# Design review: a minibinder for a Ruegeria flavin reductase family protein

The starting design is a three-helix binder of 64 residues, set against a flavin reductase family protein from an unclassified Ruegeria. Every structure and effect on binding here is a computed prediction, not a measurement.

Target sequence: MSTPKITASEHESVDETAFRQACGHFPTGVAIVTALDIEGRPIGLTSNSFTSAALSPPMVLWTIGPKSRSFDSFARARFYAVHILRDEQKEIAAHFAGRSDDKFRDLEWQAGTQGLPILPDFSVCMECAVEDVHPCGNQRLMIGRVVNIRQNESTGSLFYFHSTFGALDRPVTDQ

Starting binder sequence: MKFLFEKYSELQYKANFAIFDWIQGKISDEEAKNILLEVYEEFVKRGDEEGAEAVEEYLKDFEN

Modelled complex:
Amino acid sequence: MSTPKITASEHESVDETAFRQACGHFPTGVAIVTALDIEGRPIGLTSNSFTSAALSPPMVLWTIGPKSRSFDSFARARFYAVHILRDEQKEIAAHFAGRSDDKFRDLEWQAGTQGLPILPDFSVCMECAVEDVHPCGNQRLMIGRVVNIRQNESTGSLFYFHSTFGALDRPVTDQ
Amino acid sequence: MKFLFEKYSELQYKANFAIFDWIQGKISDEEAKNILLEVYEEFVKRGDEEGAEAVEEYLKDFEN
Repeated sequence: MSTPKITASEHESVDETAFRQACGHFPTGVAIVTALDIEGRPIGLTSNSFTSAALSPPMVLWTIGPKSRSFDSFARARFYAVHILRDEQKEIAAHFAGRSDDKFRDLEWQAGTQGLPILPDFSVCMECAVEDVHPCGNQRLMIGRVVNIRQNESTGSLFYFHSTFGALDRPVTDQ
Repeated sequence: MKFLFEKYSELQYKANFAIFDWIQGKISDEEAKNILLEVYEEFVKRGDEEGAEAVEEYLKDFEN
């Protein structure tokens, strides 16, 4: 099934630079998504595309593209874990954003549901069963059902805004 | 429990965030490559062979 194309006579195509700049105006949280490859080895990447999608059942989504070296492994995964990051976690976010050969070599982690790599620190960790994987341009839209939640006490959040990682402190309540 | 890896240098942060932006479509292939080359050259200038090798590995994704 083909998607209708916008023609120059009706609508000009959107400039990619303008689109990238426009998206920079929307701050996001930052997460690390982990899974196992076909050989049972841990994989992981930093993502800012995570969002909740439904409450009943609890569904989440995120996207991954072919520029990621783990693209094929994530697209085939049946489970993944989403780690929403706290304000103090810029370094691990940068680590999983990079291209190192083995991102887990010097990193402690525990096996979670289905053996998923669970990182030692996070604000929230959601273990998800893959419900569907859909094409979205050159990306894949990963749709998952949440099957387990771990939550730590946290006072702030790591965010991504205008191509910069930043930190937000949680306000102190005067109650 | 603390993470086991070392704090990244400013150069390594710059390289890794450029890769992140590139993967997310925030910068073009050319923009990402230019940033990585700049970081590579600075690592070489400082004599940081490990950093230079790491970024050189990243640059392989920009060889068509």

The binder's first helix lies across the target's Lys90 to Ala97 helix, with binder Phe20 nestled among target Thr46, Ser47, Asn48, Ala97, Tyr160 and Phe165. Its N-terminal loop rests against target Glu91, Ile92, His95 and Asp106 to Glu108, while its third helix reaches target Arg69 and Arg99. Each variant changes the best design so far, and replaced residues are always the binder's.

## Variant 1

With methionine in place of Tyr8, phenylalanine in place of Tyr13, tyrosine in place of Phe20 and histidine in place of Tyr58, predicted affinity falls sharply. The complex can no longer be modelled reliably. Methionine cannot reproduce Tyr8's hydrogen bond to target His95, and a hydroxyl may fit poorly in Phe20's pocket, but any of the changes could be responsible.

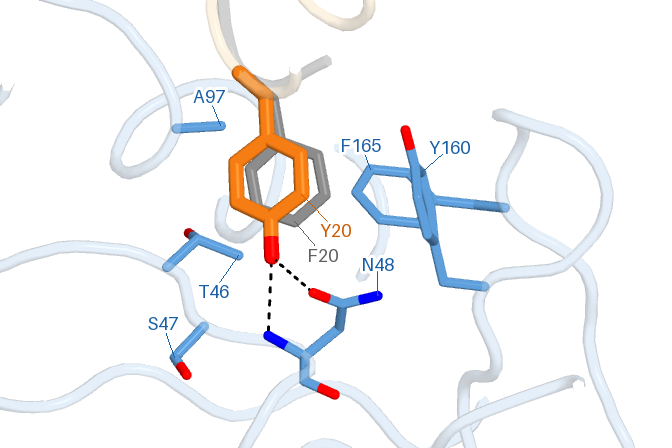
Tyrosine in place of Phe20 near target Thr46, Ala97 and Tyr160, with the old side chain gray, the new one orange and target residues blue. These views use one predicted model apiece and draw its polar contacts as dashes; the description keeps to bonds found in a majority of the models.

## Variant 2

Once valine is in place of Ile23 and threonine in place of Ser28, the predicted interaction stays about the same. The smaller valine still reaches target Lys67 and Ser68, and position 28 still only grazes target Arg20. Binder Trp22 loses its backbone hydrogen bond to target Lys67 at no evident cost. Neither change is kept.

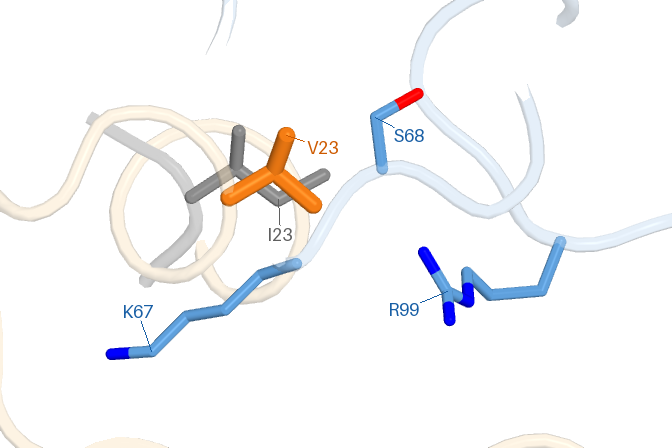
Valine in place of Ile23, with target Lys67, Ser68 and Arg99.

## Variant 3

Next to the starting design, a variant with methionine in place of Phe17, valine in place of Ile23, aspartate in place of Gly25 and alanine in place of Lys26 is predicted to bind better. Asp25 takes over a backbone hydrogen bond to target Arg20 from Lys26, and a salt bridge to target Lys67 from binder Asp29. Met17 keeps only target Phe165 among the old ring's partners. Adding an acid and removing a lysine plausibly suits this basic patch, though no change is isolated. All four carry forward.

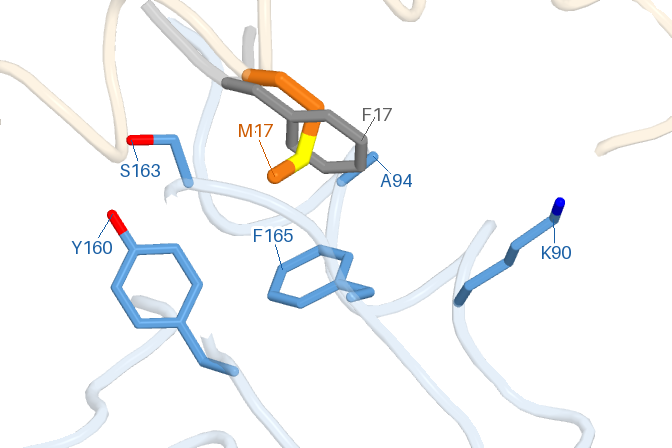
Methionine in place of Phe17, with target Lys90, Ala94, Tyr160 and Phe165.

## Variant 4

This variant carries isoleucine in place of Tyr13 and glutamate in place of Asp61, and is predicted to outperform the best design so far. Ile13 keeps target Lys90 and Ala94 and adds Phe165, while binder Met17 now also lies against target Ala94, Ala97 and Tyr160. The two aliphatic side chains may fit this hydrophobic surface well together. The longer Glu61 retains salt bridges to target Arg69 and Arg99 and could also contribute. Both changes are kept.

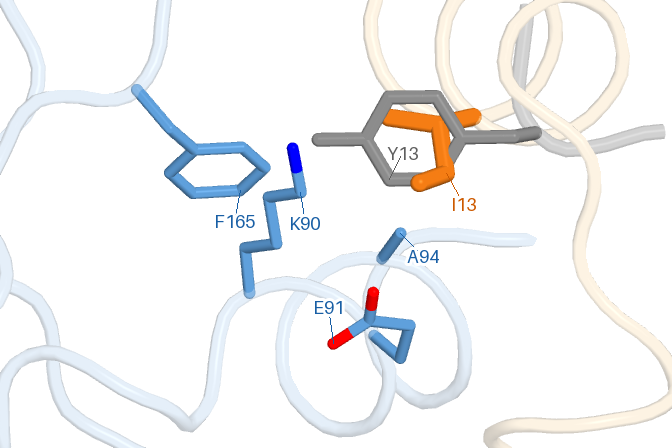
Isoleucine in place of Tyr13, with target Lys90, Ala94 and Phe165.

## Variant 5

With arginine in place of Met1, glutamate in place of Ala26, glycine in place of Asp29 and arginine in place of Glu61, predicted affinity drops. Arg61 gives up the salt bridges to target Arg69 and Arg99 and puts a positive charge beside Arg69, a likely source of the loss. Gly29 also forfeits a bridge to target Lys67, and Arg1's new bridge to target Asp121 does not rescue the variant.

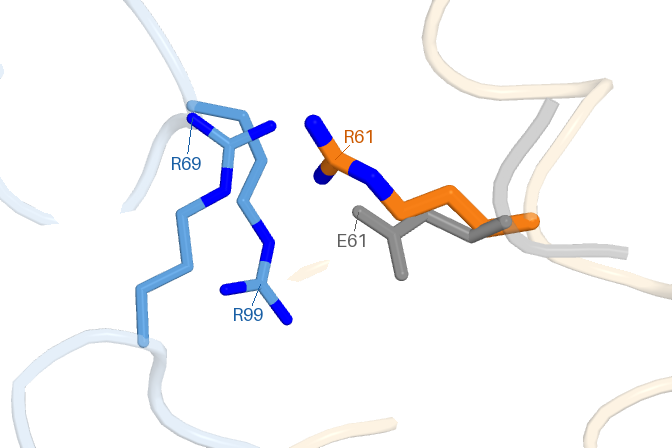
Arginine in place of Glu61, with target Arg69 and Arg99.

## Variant 6

Once leucine is in place of Ile19, tryptophan in place of Phe20, asparagine in place of Asp29 and histidine in place of Glu31, the modelled interaction is essentially unaltered. Trp20 keeps the phenylalanine's partners and adds a hydrogen bond to the backbone of target Thr46, so the pocket apparently accepts a larger ring. Leu19 still meets target Arg99, while Asn29 loses the bridge to target Lys67. None is kept.

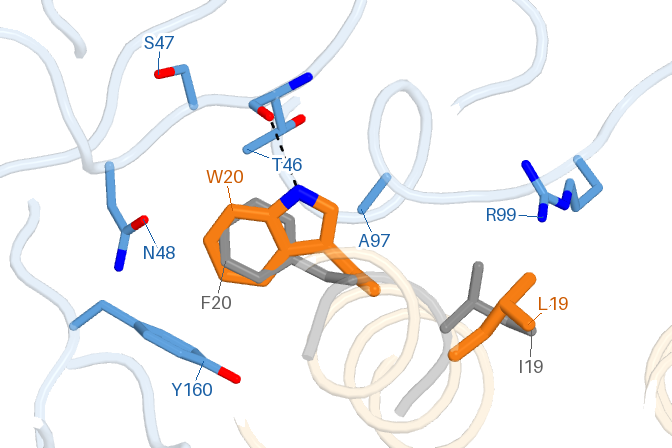
Tryptophan in place of Phe20 and leucine in place of Ile19, with target Thr46, Ala97, Arg99 and Tyr160.

## Variant 7

Next to the best design so far, a variant with tryptophan in place of Tyr8 and glutamine in place of Ile19 is predicted to bind worse. Trp8 adds contact with target Ala94 but loses the hydrogen bond to His95. Gln19 still touches target Arg99, though a polar amide may suit the arginine's hydrocarbon stem less well. Either could explain the decline.

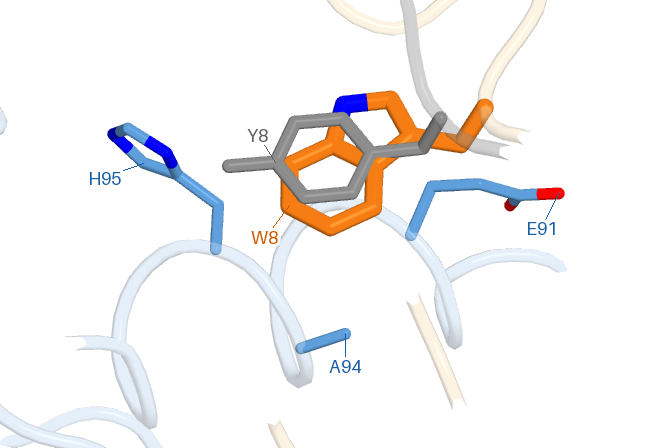
Tryptophan in place of Tyr8, with target Glu91, Ala94 and His95.

## Variant 8

Carrying serine in place of Met1 and asparagine in place of Gln24, this variant is expected to bind more tightly than the best design so far. Met1 lay against target Leu107 and Pro120, and Gln24 brushed target Asn48, yet neither replacement holds a steady contact. Binder Asp29's bridge to target Lys67 also disappears. The contacts do not explain the gain. Both changes carry forward.

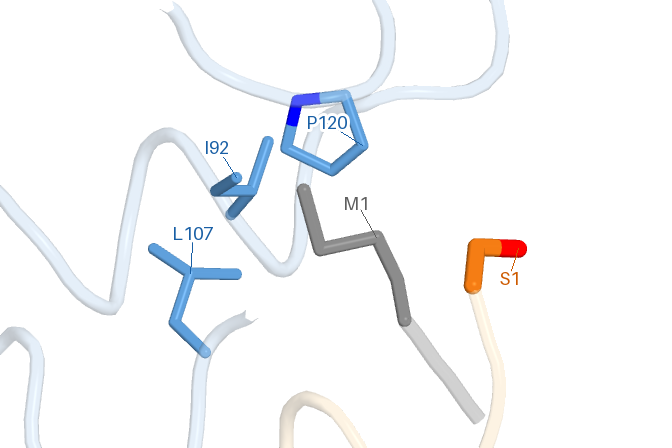
Serine in place of Met1, with target Ile92, Leu107 and Pro120.

## Variant 9

With glutamine in place of Phe20 and tyrosine in place of Ser28, computed affinity moves downward. Gln20 hydrogen bonds to the backbone of target Thr46 but no longer lies against Ser47, Asn48 or Tyr160. Tyr28 gains contacts with target Glu16 and Arg20. Filling the pocket probably matters more than these additions.

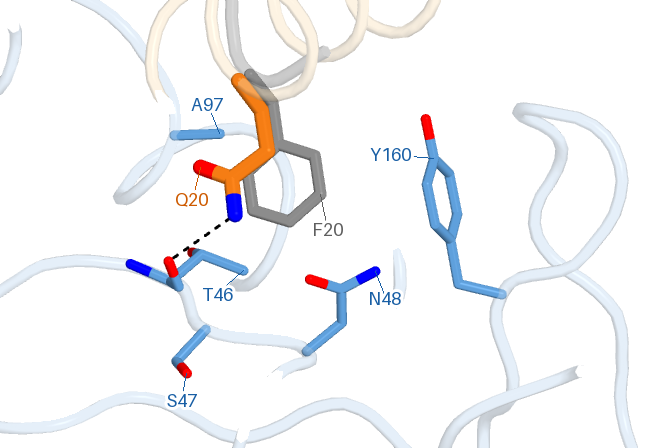
Glutamine in place of Phe20, with target Thr46, Ser47, Asn48, Ala97 and Tyr160.

## Variant 10

Once tyrosine is in place of Phe3 and proline in place of Phe5, predicted binding holds level. The loop rearranges: Tyr3 finds target Pro120 and Asp121, Pro5 moves to target Asp106, and binder Leu4 inherits Phe5's contacts with target Glu91, Ile92 and His95. That patch seems to accept either hydrophobic side chain. Neither change is kept.

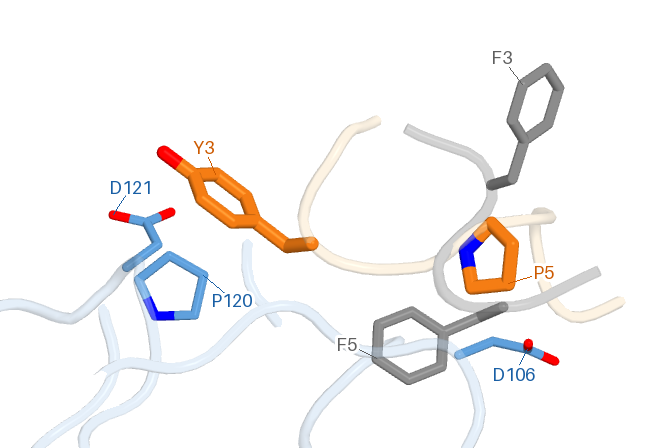
Tyrosine in place of Phe3 and proline in place of Phe5 near target Asp106, Pro120 and Asp121, with the old binder overlaid on the new pose.

## Variant 11

Next to the best design so far, a variant with valine in place of Phe20, asparagine in place of Asp21, isoleucine in place of Val23 and valine in place of Ile27 is predicted to bind far worse. No dependable binding arrangement emerges. Valine is probably too small for Phe20's pocket, and neutralizing Asp21 could weaken its hydrogen bonds to target Tyr160 and Ser163, but these effects cannot be separated.

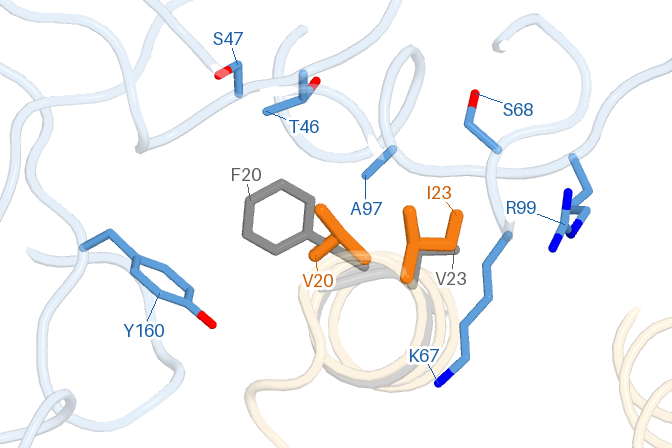
Valine in place of Phe20 and isoleucine in place of Val23, with target Thr46, Lys67, Ser68 and Tyr160.

## Variant 12

This variant carries tyrosine in place of Phe3 and methionine in place of Ile19, and is predicted to match the best design so far. Position 3 has no lasting contact either way. Met19 rests on target Arg99 as isoleucine did, suggesting that hydrophobic character matters more here than shape. Neither change is kept.

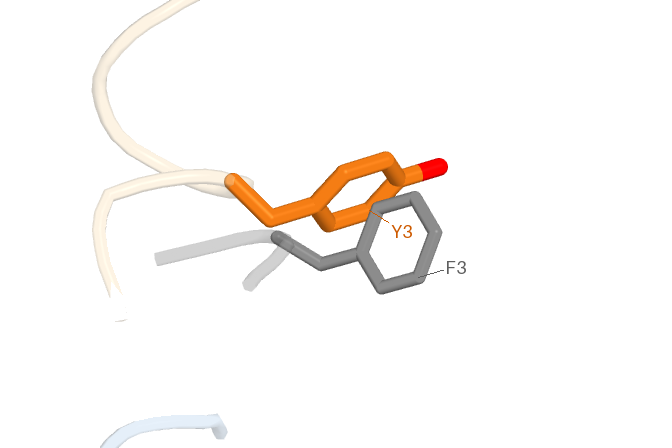
Tyrosine in place of Phe3, with no target residue near enough to draw.

## Variant 13

With tyrosine in place of Phe3 and asparagine in place of Leu4, predicted affinity hardly moves. Asn4 gives up target Leu107, while Tyr3 settles against target Ile92, Leu107 and Pro120. One hydrophobic loop residue again appears to cover for another. Neither change is kept.

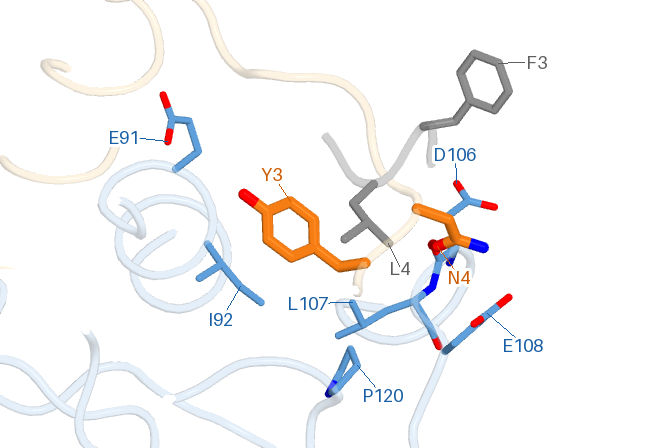
Tyrosine in place of Phe3 and asparagine in place of Leu4 near target Ile92, Leu107 and Pro120, with the old binder overlaid on the new pose.

## Variant 14

Once glycine is in place of Lys2 and isoleucine in place of Val39, the modelled interaction remains much as it was. Position 2 only skims the target, and position 39 has no steady contact. Binder Asp29 regains its bridge to target Lys67 without evident benefit. Neither change is kept.

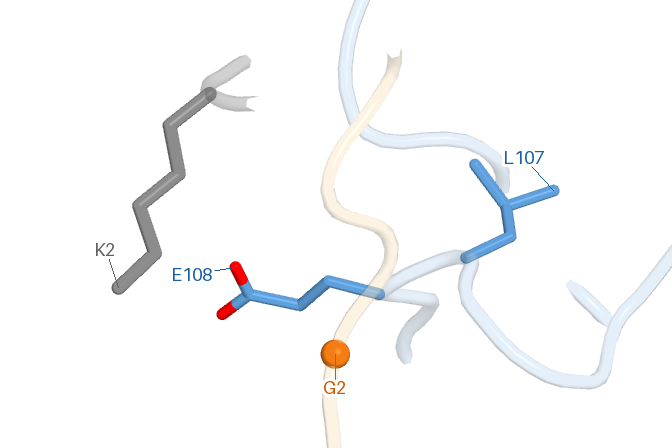
Glycine in place of Lys2 near target Leu107 and Glu108, with the old binder overlaid on the new pose.

## Variant 15

Next to the best design so far, a variant with tyrosine in place of Met17 and aspartate in place of Ile27 is expected to bind much more weakly. Tyr17 hydrogen bonds to the backbone of target Lys90 but loses Ala97 and Tyr160. Binder Glu10's salt bridge to target Lys90 and binder Asp21's hydrogen bond to target Ser163 also go. A rigid ring may fit less well than flexible methionine, although Asp27, with little target contact, could instead disturb the binder's own fold.

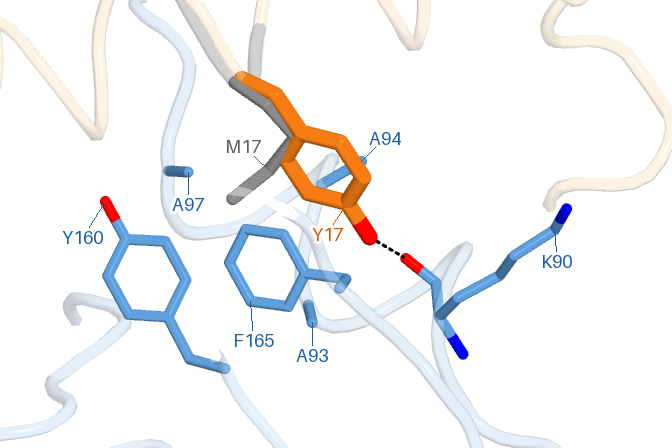
Tyrosine in place of Met17, with target Lys90, Ala94, Ala97, Tyr160 and Phe165.

## Variant 16

Carrying leucine in place of Phe3, histidine in place of Asn16, methionine in place of Ala26 and glutamine in place of Asp29, this variant is predicted to underperform the best design so far. His16 preserves the hydrogen bond to the backbone of target Ala94, and the other changed positions have little or no contact. Binder Tyr58 loses its hydrogen bond to the backbone of target Arg99, but the cause of the decline is unclear.

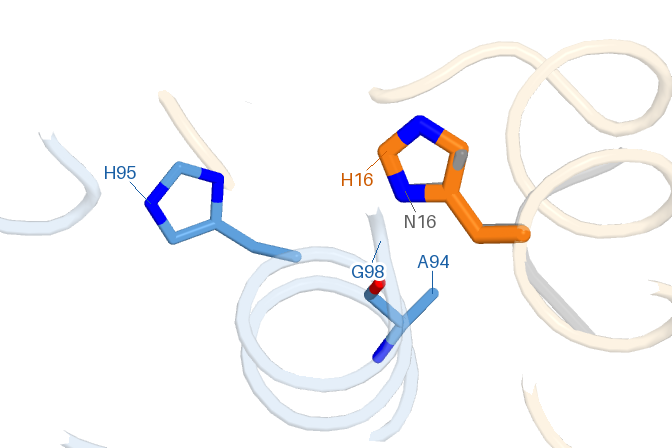
Histidine in place of Asn16, with target Ala94, His95 and Gly98.

## Variant 17

With valine in place of Ile13 and aspartate in place of Glu61, predicted affinity falls steeply. Val13 loses target Lys90 and Phe165, binder Met17 slips off target Ala94 and Ala97, and binder Glu10 loses its bridge to target Lys90. Asp61 keeps both arginine salt bridges, so the shorter side chain at 13 is the likelier cause, though it is not tested alone.

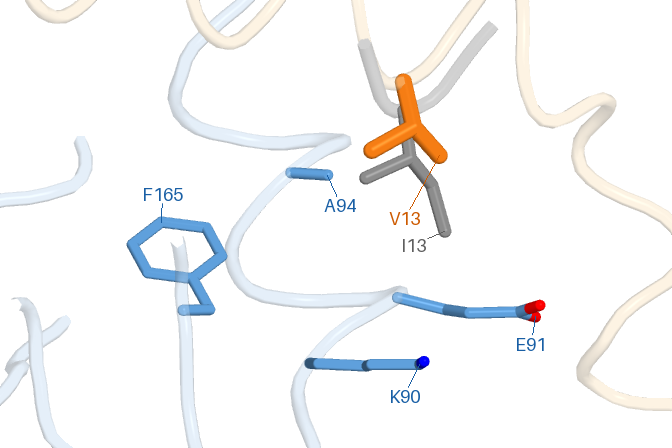
Valine in place of Ile13, with target Lys90, Ala94 and Phe165.

## The final design and what this target wants

The best design overall is variant 8, which includes the changes from variants 3 and 4 and is predicted to bind far better than the start, with a confidently modelled interface.

Final binder sequence: SKFLFEKYSELQIKANMAIFDWVNDAISDEEAKNILLEVYEEFVKRGDEEGAEAVEEYLKEFEN

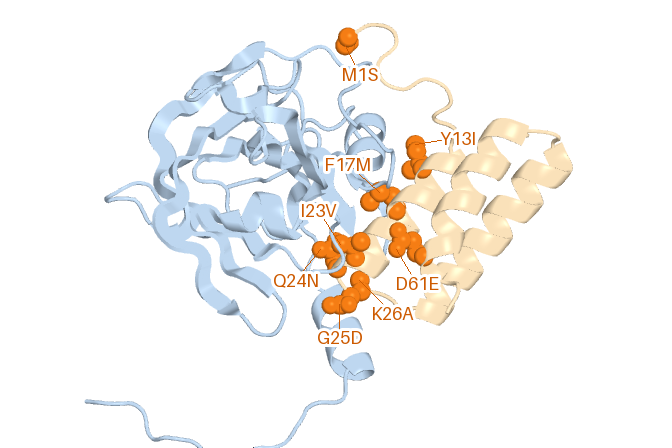
The final complex, with the target pale blue, the binder pale orange and side chains that differ from the start as orange spheres.

Because the changes came in groups, single-position preferences are inferences. The predictions favor a hydrophobic face on the binder's first helix: isoleucine at 13 and methionine at 17 over target Ala94 and Phe165, phenylalanine or tryptophan at 20 in the pocket by target Thr46 and Tyr160, and a nonpolar side chain at 19 against target Arg99.

Around that face, they favor acids at binder positions 25 and 61, facing target Lys67 and the Arg69 and Arg99 pair. The binder's hydrogen bonds from Tyr8, Asn16, Asp21 and Tyr58, and Glu10's salt bridge, also look worth preserving. Positions 2 to 5 are more forgiving, at least while a hydrophobic loop residue still meets the target, and Asp29's bridge appears dispensable.

The substitutions to avoid, each seen in a variant with weaker predicted binding, are valine at 13, tyrosine at 17, valine, glutamine or tyrosine at 20, glutamine at 19, methionine or tryptophan at 8, and arginine at 61.